A phenylalanine on a strand of the target, a bacterial BrnT family toxin, sits amid the leucine, isoleucine and tyrosine side chains of an antibody's light chain. The binder is the Fv fragment of that antibody. All structures and binding outcomes here come from computation, not measurement.

Target sequence: MEFEWNPDKAILNLEKHGVSFQEAATVFNDPLSVTFPDPDHSIGESRYVIIGLSSFGQILVIAHTDREGKIRIISARKATRKERKFYEEGS

Starting antibody: VH: EVQLVESGGGLVKPGGSLRLSCAASGFTISDHSMHWVRQTPEKRLEWVATINVRDGRTYFPDSVKGRFTISRDNAKNSLYLQMNSLRAEDTAVYYCARNSKDRDSGRLYVIDVWGQGTTVTVSS VL: DIVMTQTPLSLSVTPGQPASISCKSSQRVELSAGINLLNWYLQKPGQSPQLLIYYVSLRDSGVPDRFSGSGSGTDFTLKISRVEAEDVGVYYCMQQLEIPYTFGGGTKVEIK

Folding the sequences together gives this model.
Amino acid sequence: MEFEWNPDKAILNLEKHGVSFQEAATVFNDPLSVTFPDPDHSIGESRYVIIGLSSFGQILVIAHTDREGKIRIISARKATRKERKFYEEGS
Amino acid sequence: EVQLVESGGGLVKPGGSLRLSCAASGFTISDHSMHWVRQTPEKRLEWVATINVRDGRTYFPDSVKGRFTISRDNAKNSLYLQMNSLRAEDTAVYYCARNSKDRDSGRLYVIDVWGQGTTVTVSS
Amino acid sequence: DIVMTQTPLSLSVTPGQPASISCKSSQRVELSAGINLLNWYLQKPGQSPQLLIYYVSLRDSGVPDRFSGSGSGTDFTLKISRVEAEDVGVYYCMQQLEIPYTFGGGTKVEIK
């Protein structure tokens, strides 16, 4: 898998949420991750939300899209209690 | 072709036990969370068991907790529901159900395939 | 527990006319903003339930585009733009956000 992102958004995301996009990328190796379509934000490209476990043991929620065969990371944050419960019980 | 085929239903007296089986074909059962859902004579649908794909944890509603257990045999590609201390209100058609895992379409955490059902009647 | 309430309980429709089914949940079925874990199933006479719509508005493969779902929060709607004979059966909404997973009571659709 190949990843890309806007470097300025990655800096802002780390400042706002405490999650690096490098850590976020590791979620895509979680075989139990859950991906949802996000049609309200899909303009010209299909946008998705993935919930999964990072290599650091954090459950993250990541907005992303497909772009020219790469995964473009848009934002990443830690899962809420509800999202964590869903991941642990539903996956 | 994806299929789920239930068996083991029948007539049983209150307090009795019954073991339902569900044979899966066209997919690997251990790659999916699996469920049992029952349909009462009044046509209400009620979730009764889940076995989690992640670590095999099991979940039940209070109405059956402690009386029912769910398990799977990955070598036989089969799901089971052990029902103990059966009551008249357990009378239903029992469906085996598959939870989706299709990451490419974004269709996850959805019961997407149901079996044909097996009828359990609990009566004196 | 999240209670799912469907209205009407039954619906008799002239062929080619629209149908609308309401599903209301006692709590929000939203996992994340814009992601509602609300599904619709159709059980045709003599058959097991089949997936029709998932995540409020997404049609399962092979489901005709005359079926559409909408809603958010606690209020959801299934619409059939032109009812056909093959659409007869009982429609159920279901929340799959949290256990116990719960279904609506069903809406029977028949042709008059």

Numbering is sequential along each chain and follows no antibody scheme. Antibody residues are marked heavy-chain or light-chain, and unmarked residues, such as that phenylalanine, Phe36, belong to the target. Each mutant is made from and compared with the parent, the best design so far.

Problem. Light-chain Tyr55 in CDR-L2 rests against target Phe36 and Pro37. What does Y55A do?

Solution. Predicted affinity is about the same, and the parent stays. The alanine has no stable partner, while heavy-chain Leu108 trades Val34 for Pro37 and heavy-chain Tyr109 hydrogen-bonds to the Gly90 backbone. These adjustments may offset the missing ring.

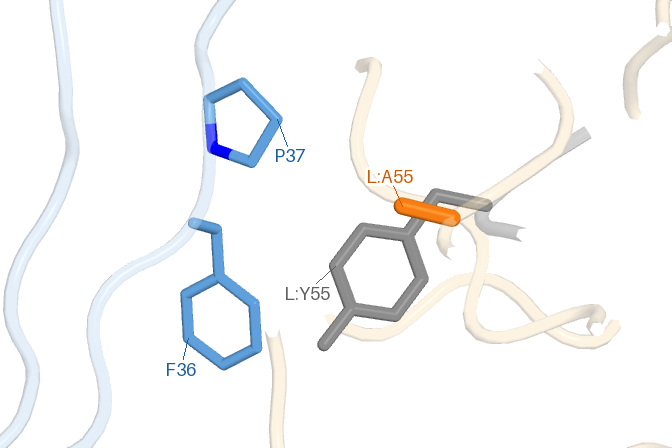
Light-chain Y55A beside Phe36 and Pro37, with the old side chain gray, the new one orange and target residues blue. These views use one predicted model apiece and draw its polar contacts as dashes; the description keeps to bonds found in a majority of the models.

Problem. Heavy-chain Tyr109 in CDR-H3 contacts target Val34, Gly90 and Ser91. How does Y109T fare?

Solution. The substitution is expected to enhance affinity, and this mutant becomes the parent. Threonine keeps Val34 and meets the helix residue Phe86, although heavy-chain Asn52 loses its bond to Ser91. A smaller side chain probably fits more easily between the target's strand and helix.

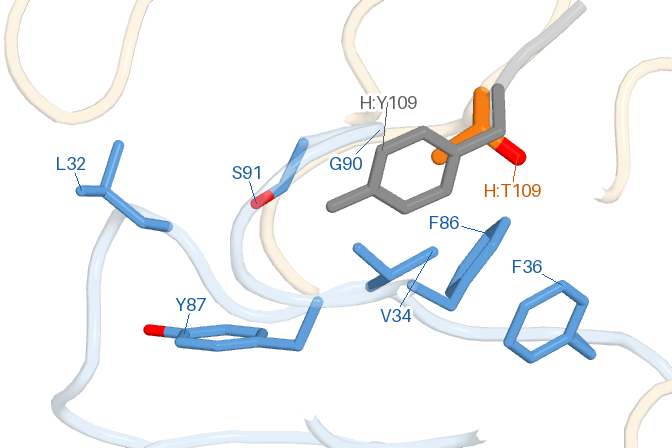
Heavy-chain Y109T among target Val34, Phe86, Gly90 and Ser91.

Problem. Heavy-chain Arg107 in CDR-H3 touches target Ser91 and shares a backbone-to-backbone hydrogen bond with Ser33. What follows from R107S?

Solution. The modelled interaction is essentially unchanged, so the parent is kept. Serine holds neither contact, but heavy-chain Leu108 picks up Val34. The arginine's contribution seems small or easily replaced.

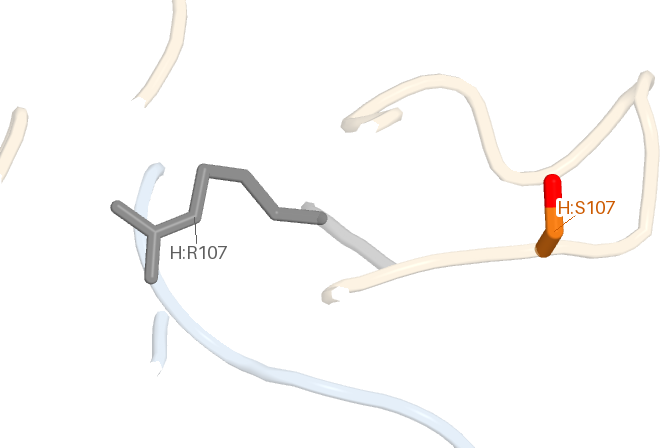
Heavy-chain R107S, with the parent overlaid on the mutant's pose and no target residue near enough to draw.

Problem. Light-chain Leu37 in CDR-L1 lies against target Phe36 and Phe86. What is the effect of L37R?

Solution. It is predicted to diminish binding sharply and is dropped. Arginine retains Phe86 but loses Phe36, and new heavy-chain contacts with Glu88 and Ser91 do not compensate. The likely cost is placing a charge, which prefers water, against a nonpolar aromatic patch.

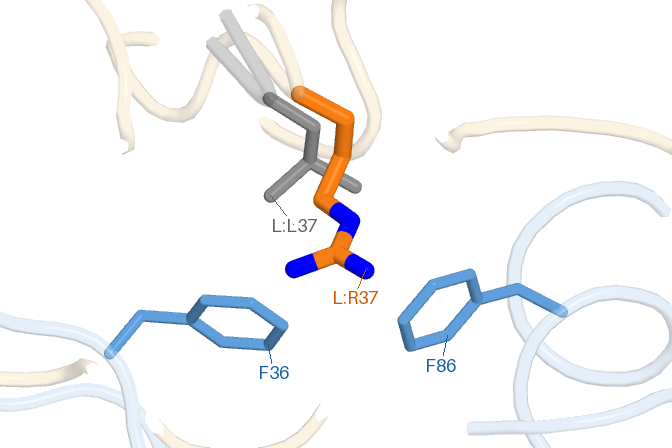
Light-chain L37R beside target Phe36 and Phe86.

Problem. Heavy-chain Arg57 in CDR-H2 has no lasting contact with the target. Does R57K matter?

Solution. The calculation has no real preference, and the parent stands. Lysine also stays clear of the target, though heavy-chain Asn52 gains a bond to the Glu89 backbone. Keeping the same charge outside the contact surface plausibly changes little.

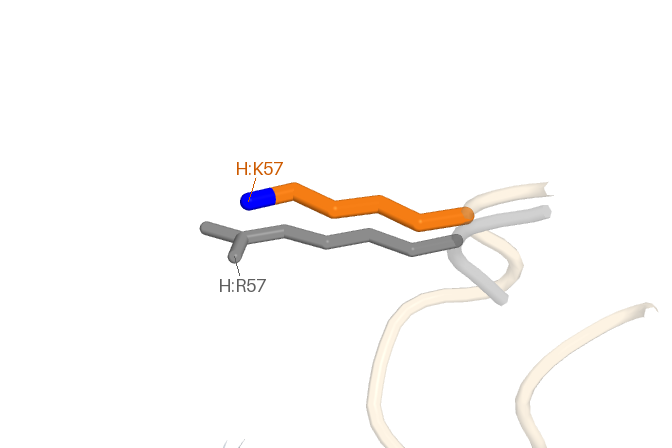
Heavy-chain R57K, with no target residue close enough to show.

Problem. Heavy-chain Asn52 in CDR-H2 hydrogen-bonds to the target's Glu88 backbone, and light-chain Leu31 in CDR-L1 nestles among Phe36, Ile51, Glu83 and Phe86. What happens with heavy-chain N52D plus light-chain L31Q?

Solution. The pair is strongly disfavored by the calculation and is not kept. The mutant cannot be placed reliably on the target, so its contacts are unknown. Aspartate may be repelled by Glu88 and Glu89, and glutamine may be too polar for its pocket, but the blame cannot be divided between them.

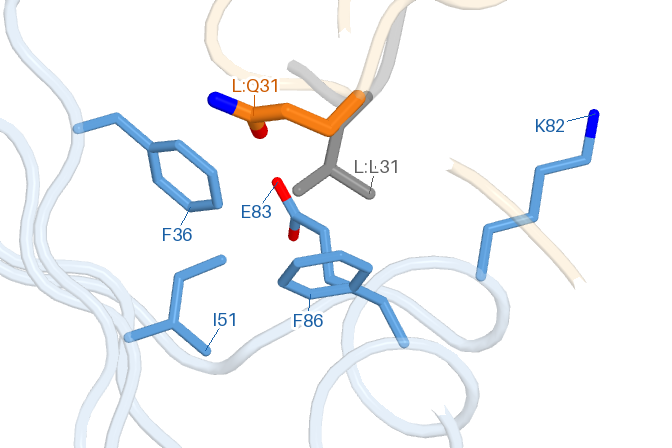
Light-chain L31Q with target Phe36, Ile51, Lys82, Glu83 and Phe86.

Problem. In the parent, heavy-chain Arg107 meets target Ser33 and Ser91, while heavy-chain Leu108 has no consistent partner. How do R107K and L108I fare together?

Solution. Predicted affinity holds level, and neither is carried forward. Lysine loses the arginine's contacts, isoleucine reaches Val34, and heavy-chain Val53 and heavy-chain Asn99 engage Ser91. The gains and losses may simply cancel.

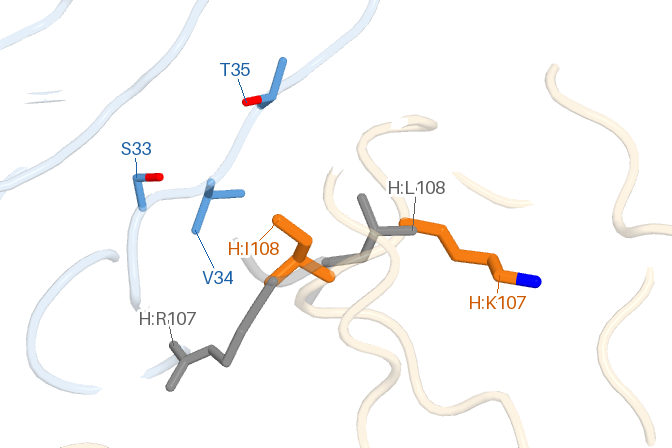
Heavy-chain R107K and L108I near target Ser33, Val34 and Thr35, with the parent overlaid on the mutant's pose.

Problem. Heavy-chain Ser105 in CDR-H3 hydrogen-bonds through its backbone to target Thr35. What does S105R bring?

Solution. The modelled interaction is about as strong as before, so serine stays. Arginine keeps the backbone bond, adds a hydrogen bond to His64 and forms a salt bridge with Asp66, while contacts elsewhere with Glu88 and Glu89 disappear. Those losses, or the cost of stripping water from charged groups, could absorb the gain.

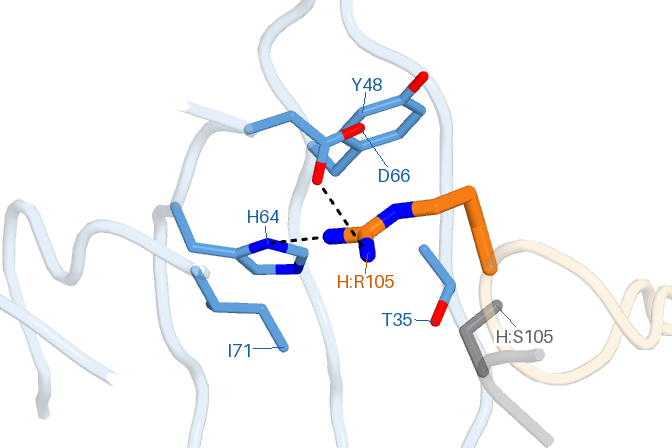
Heavy-chain S105R with target Thr35, Tyr48, His64 and Asp66.

Problem. Light-chain Leu31 occupies the pocket formed by target Phe36, Ile51, Glu83 and Phe86. How does L31W compare?

Solution. Predicted affinity is far lower, and the parent is retained. Tryptophan keeps those neighbors and reaches Val49 and Val61, and light-chain Ser32 gains a bond to Arg77. The contacts alone do not explain the loss, though the bulky ring may crowd the pocket.

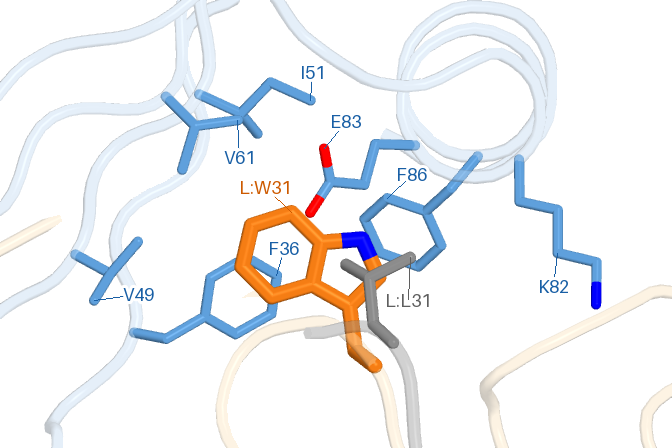
Light-chain L31W among target Phe36, Val49, Ile51, Val61 and Phe86.

Problem. Starting from the same leucine and the same pocket, what does light-chain L31F do?

Solution. It is expected to reduce affinity, so leucine remains. Phenylalanine touches the same residues, but the backbone of light-chain Glu30 loses its hydrogen bond to Lys82. Together with the larger penalty for tryptophan, this suggests a pocket that suits leucine's size and shape better than a ring's.

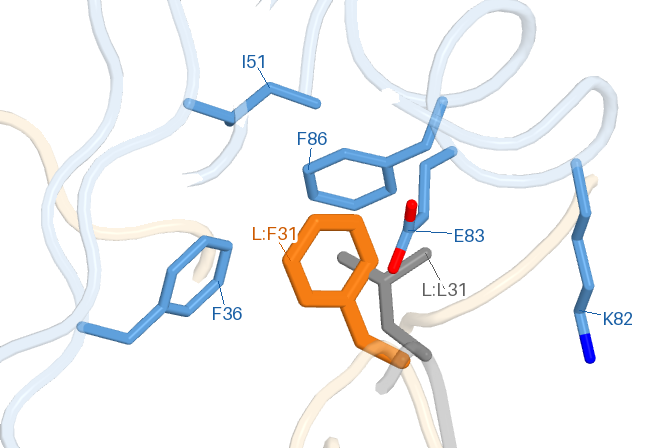
Light-chain L31F among target Phe36, Ile51, Lys82, Glu83 and Phe86.

Problem. Heavy-chain Thr109 sits against target Val34 and Phe86. What comes of T109A?

Solution. The modelled interaction gets stronger, making this mutant the parent. Alanine gives up Val34 and keeps Phe86, so no added contact accounts for the gain. The trend from tyrosine through threonine to alanine suggests that space here is tight.

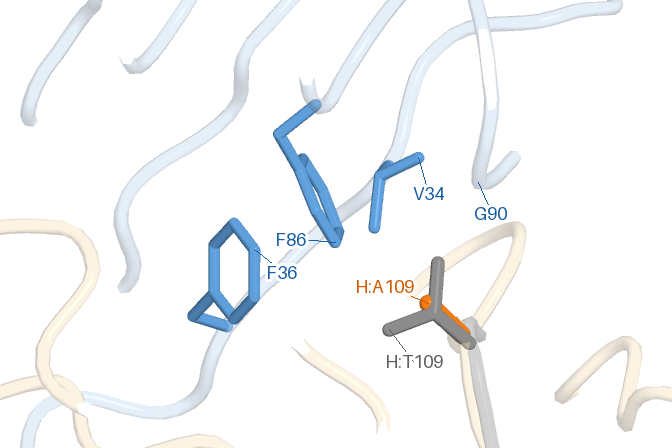
Heavy-chain T109A near target Val34, Phe36, Phe86 and Gly90.

Problem. Heavy-chain Leu108 now only grazes target Val34 and Thr35. What is the result of L108T?

Solution. It is predicted to boost binding and is carried forward. Threonine settles against both residues and hydrogen-bonds to the Thr35 backbone. Its methyl and hydroxyl groups probably suit a strand offering both nonpolar surface and backbone polar groups. Isoleucine, tried earlier in a pair, has no such hydroxyl.

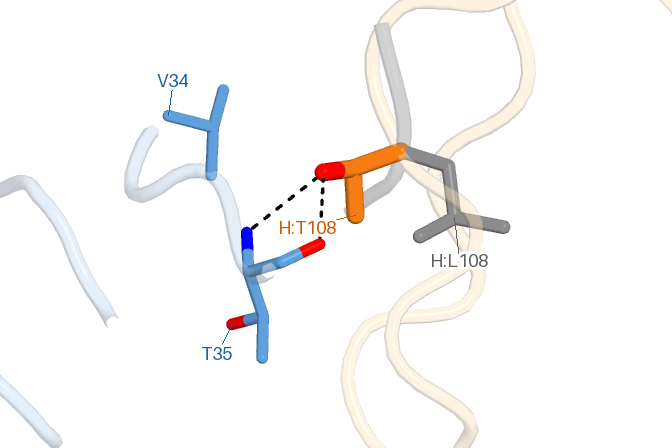
Heavy-chain L108T beside target Val34 and Thr35.

Problem. Heavy-chain Val53 in CDR-H2 touches target Leu32 and Ser91. Heavy-chain Arg103 in CDR-H3 lies on Pro31 and Ser33 and bonds to the Pro31 backbone. What do V53D and R103V do together?

Solution. The modelled interaction gets much weaker, and both are discarded. Aspartate bonds to the Ser91 backbone but leaves Leu32, and the new valine finds no steady partner. Despite some gains nearby, other hydrogen bonds to the Ser91 and Thr35 backbones vanish. A charge beside Leu32, the loss of the arginine, or both could be responsible.

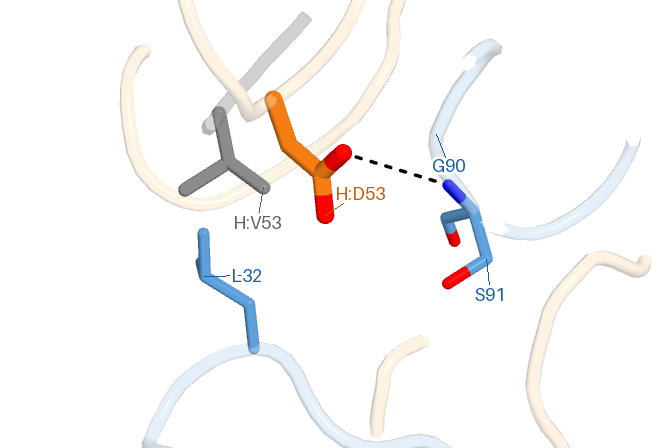
Heavy-chain V53D with target Leu32, Gly90 and Ser91.

Problem. Light-chain Leu37 contacts target Phe36 and Phe86, and light-chain Leu58 in CDR-L2 contacts Pro37. How does the mutant with L37I and L58N fare?

Solution. It is favored by the calculation and becomes the parent. Both new residues keep the old partners, so the contacts leave the gain unexplained. Isoleucine may fit the rings better, or asparagine may suit a partly exposed edge, but neither substitution is tested alone.

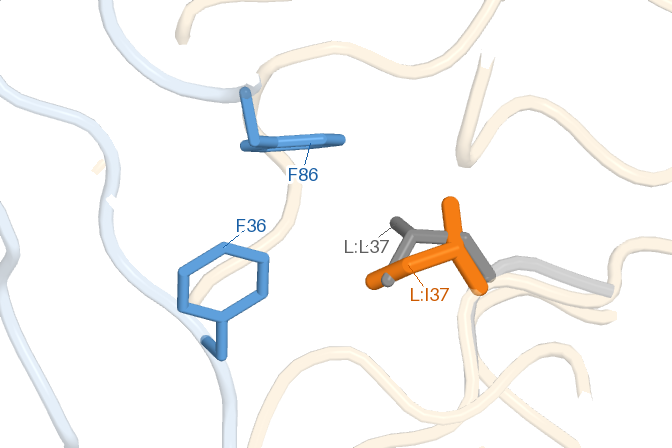
Light-chain L37I beside target Phe36 and Phe86.

Problem. In this parent, heavy-chain Ser105 just brushes target Pro37 and Tyr48. What does S105Y change?

Solution. Predicted affinity hardly moves, and serine is kept. Tyrosine makes the same glancing contacts. As with arginine, the position appears to accept a large side chain without profiting from it.

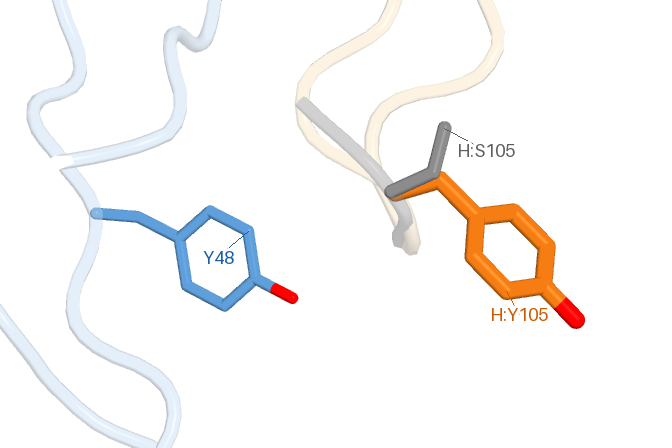
Heavy-chain S105Y near target Tyr48.

The best design in the series carries heavy-chain L108T and Y109A with light-chain L37I and L58N. Its predicted affinity is far higher than that of the starting antibody, and its interface is modelled with confidence.

Final antibody: VH: EVQLVESGGGLVKPGGSLRLSCAASGFTISDHSMHWVRQTPEKRLEWVATINVRDGRTYFPDSVKGRFTISRDNAKNSLYLQMNSLRAEDTAVYYCARNSKDRDSGRTAVIDVWGQGTTVTVSS VL: DIVMTQTPLSLSVTPGQPASISCKSSQRVELSAGINILNWYLQKPGQSPQLLIYYVSNRDSGVPDRFSGSGSGTDFTLKISRVEAEDVGVYYCMQQLEIPYTFGGGTKVEIK

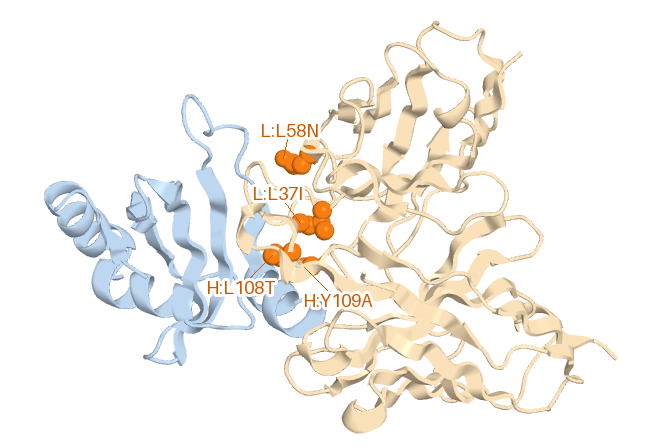
The whole final complex, with the target pale blue, the antibody pale orange and the side chains that differ from the start as orange spheres.

Against this target, the predictions favor medium-sized aliphatic side chains around Phe36 and Phe86. Light-chain Leu31 and light-chain Ile37 touch both rings, and light-chain Ile35 adds cover on Phe36. In CDR-H3 they favor a small residue facing Phe86 at heavy-chain position 109, and a threonine that can bond to the Thr35 backbone at heavy-chain position 108. CDR-H2 completes the modelled interface, with heavy-chain Asn52 bonding to the backbone of Glu88 and Glu89, heavy-chain Val53 on Leu32 and heavy-chain Arg54 on Tyr87.

Heavy-chain positions 57, 105 and 107 and light-chain position 55 tolerate the substitutions tried, without predicted benefit. The calculations argue against aromatic rings at light-chain position 31, arginine at light-chain position 37 and bulk at heavy-chain position 109. Aspartate at heavy-chain position 52 or 53 is also suspect, although each appears only alongside another substitution. Overall, the predictions favor side chains that fit the available space over those that merely touch more of the target.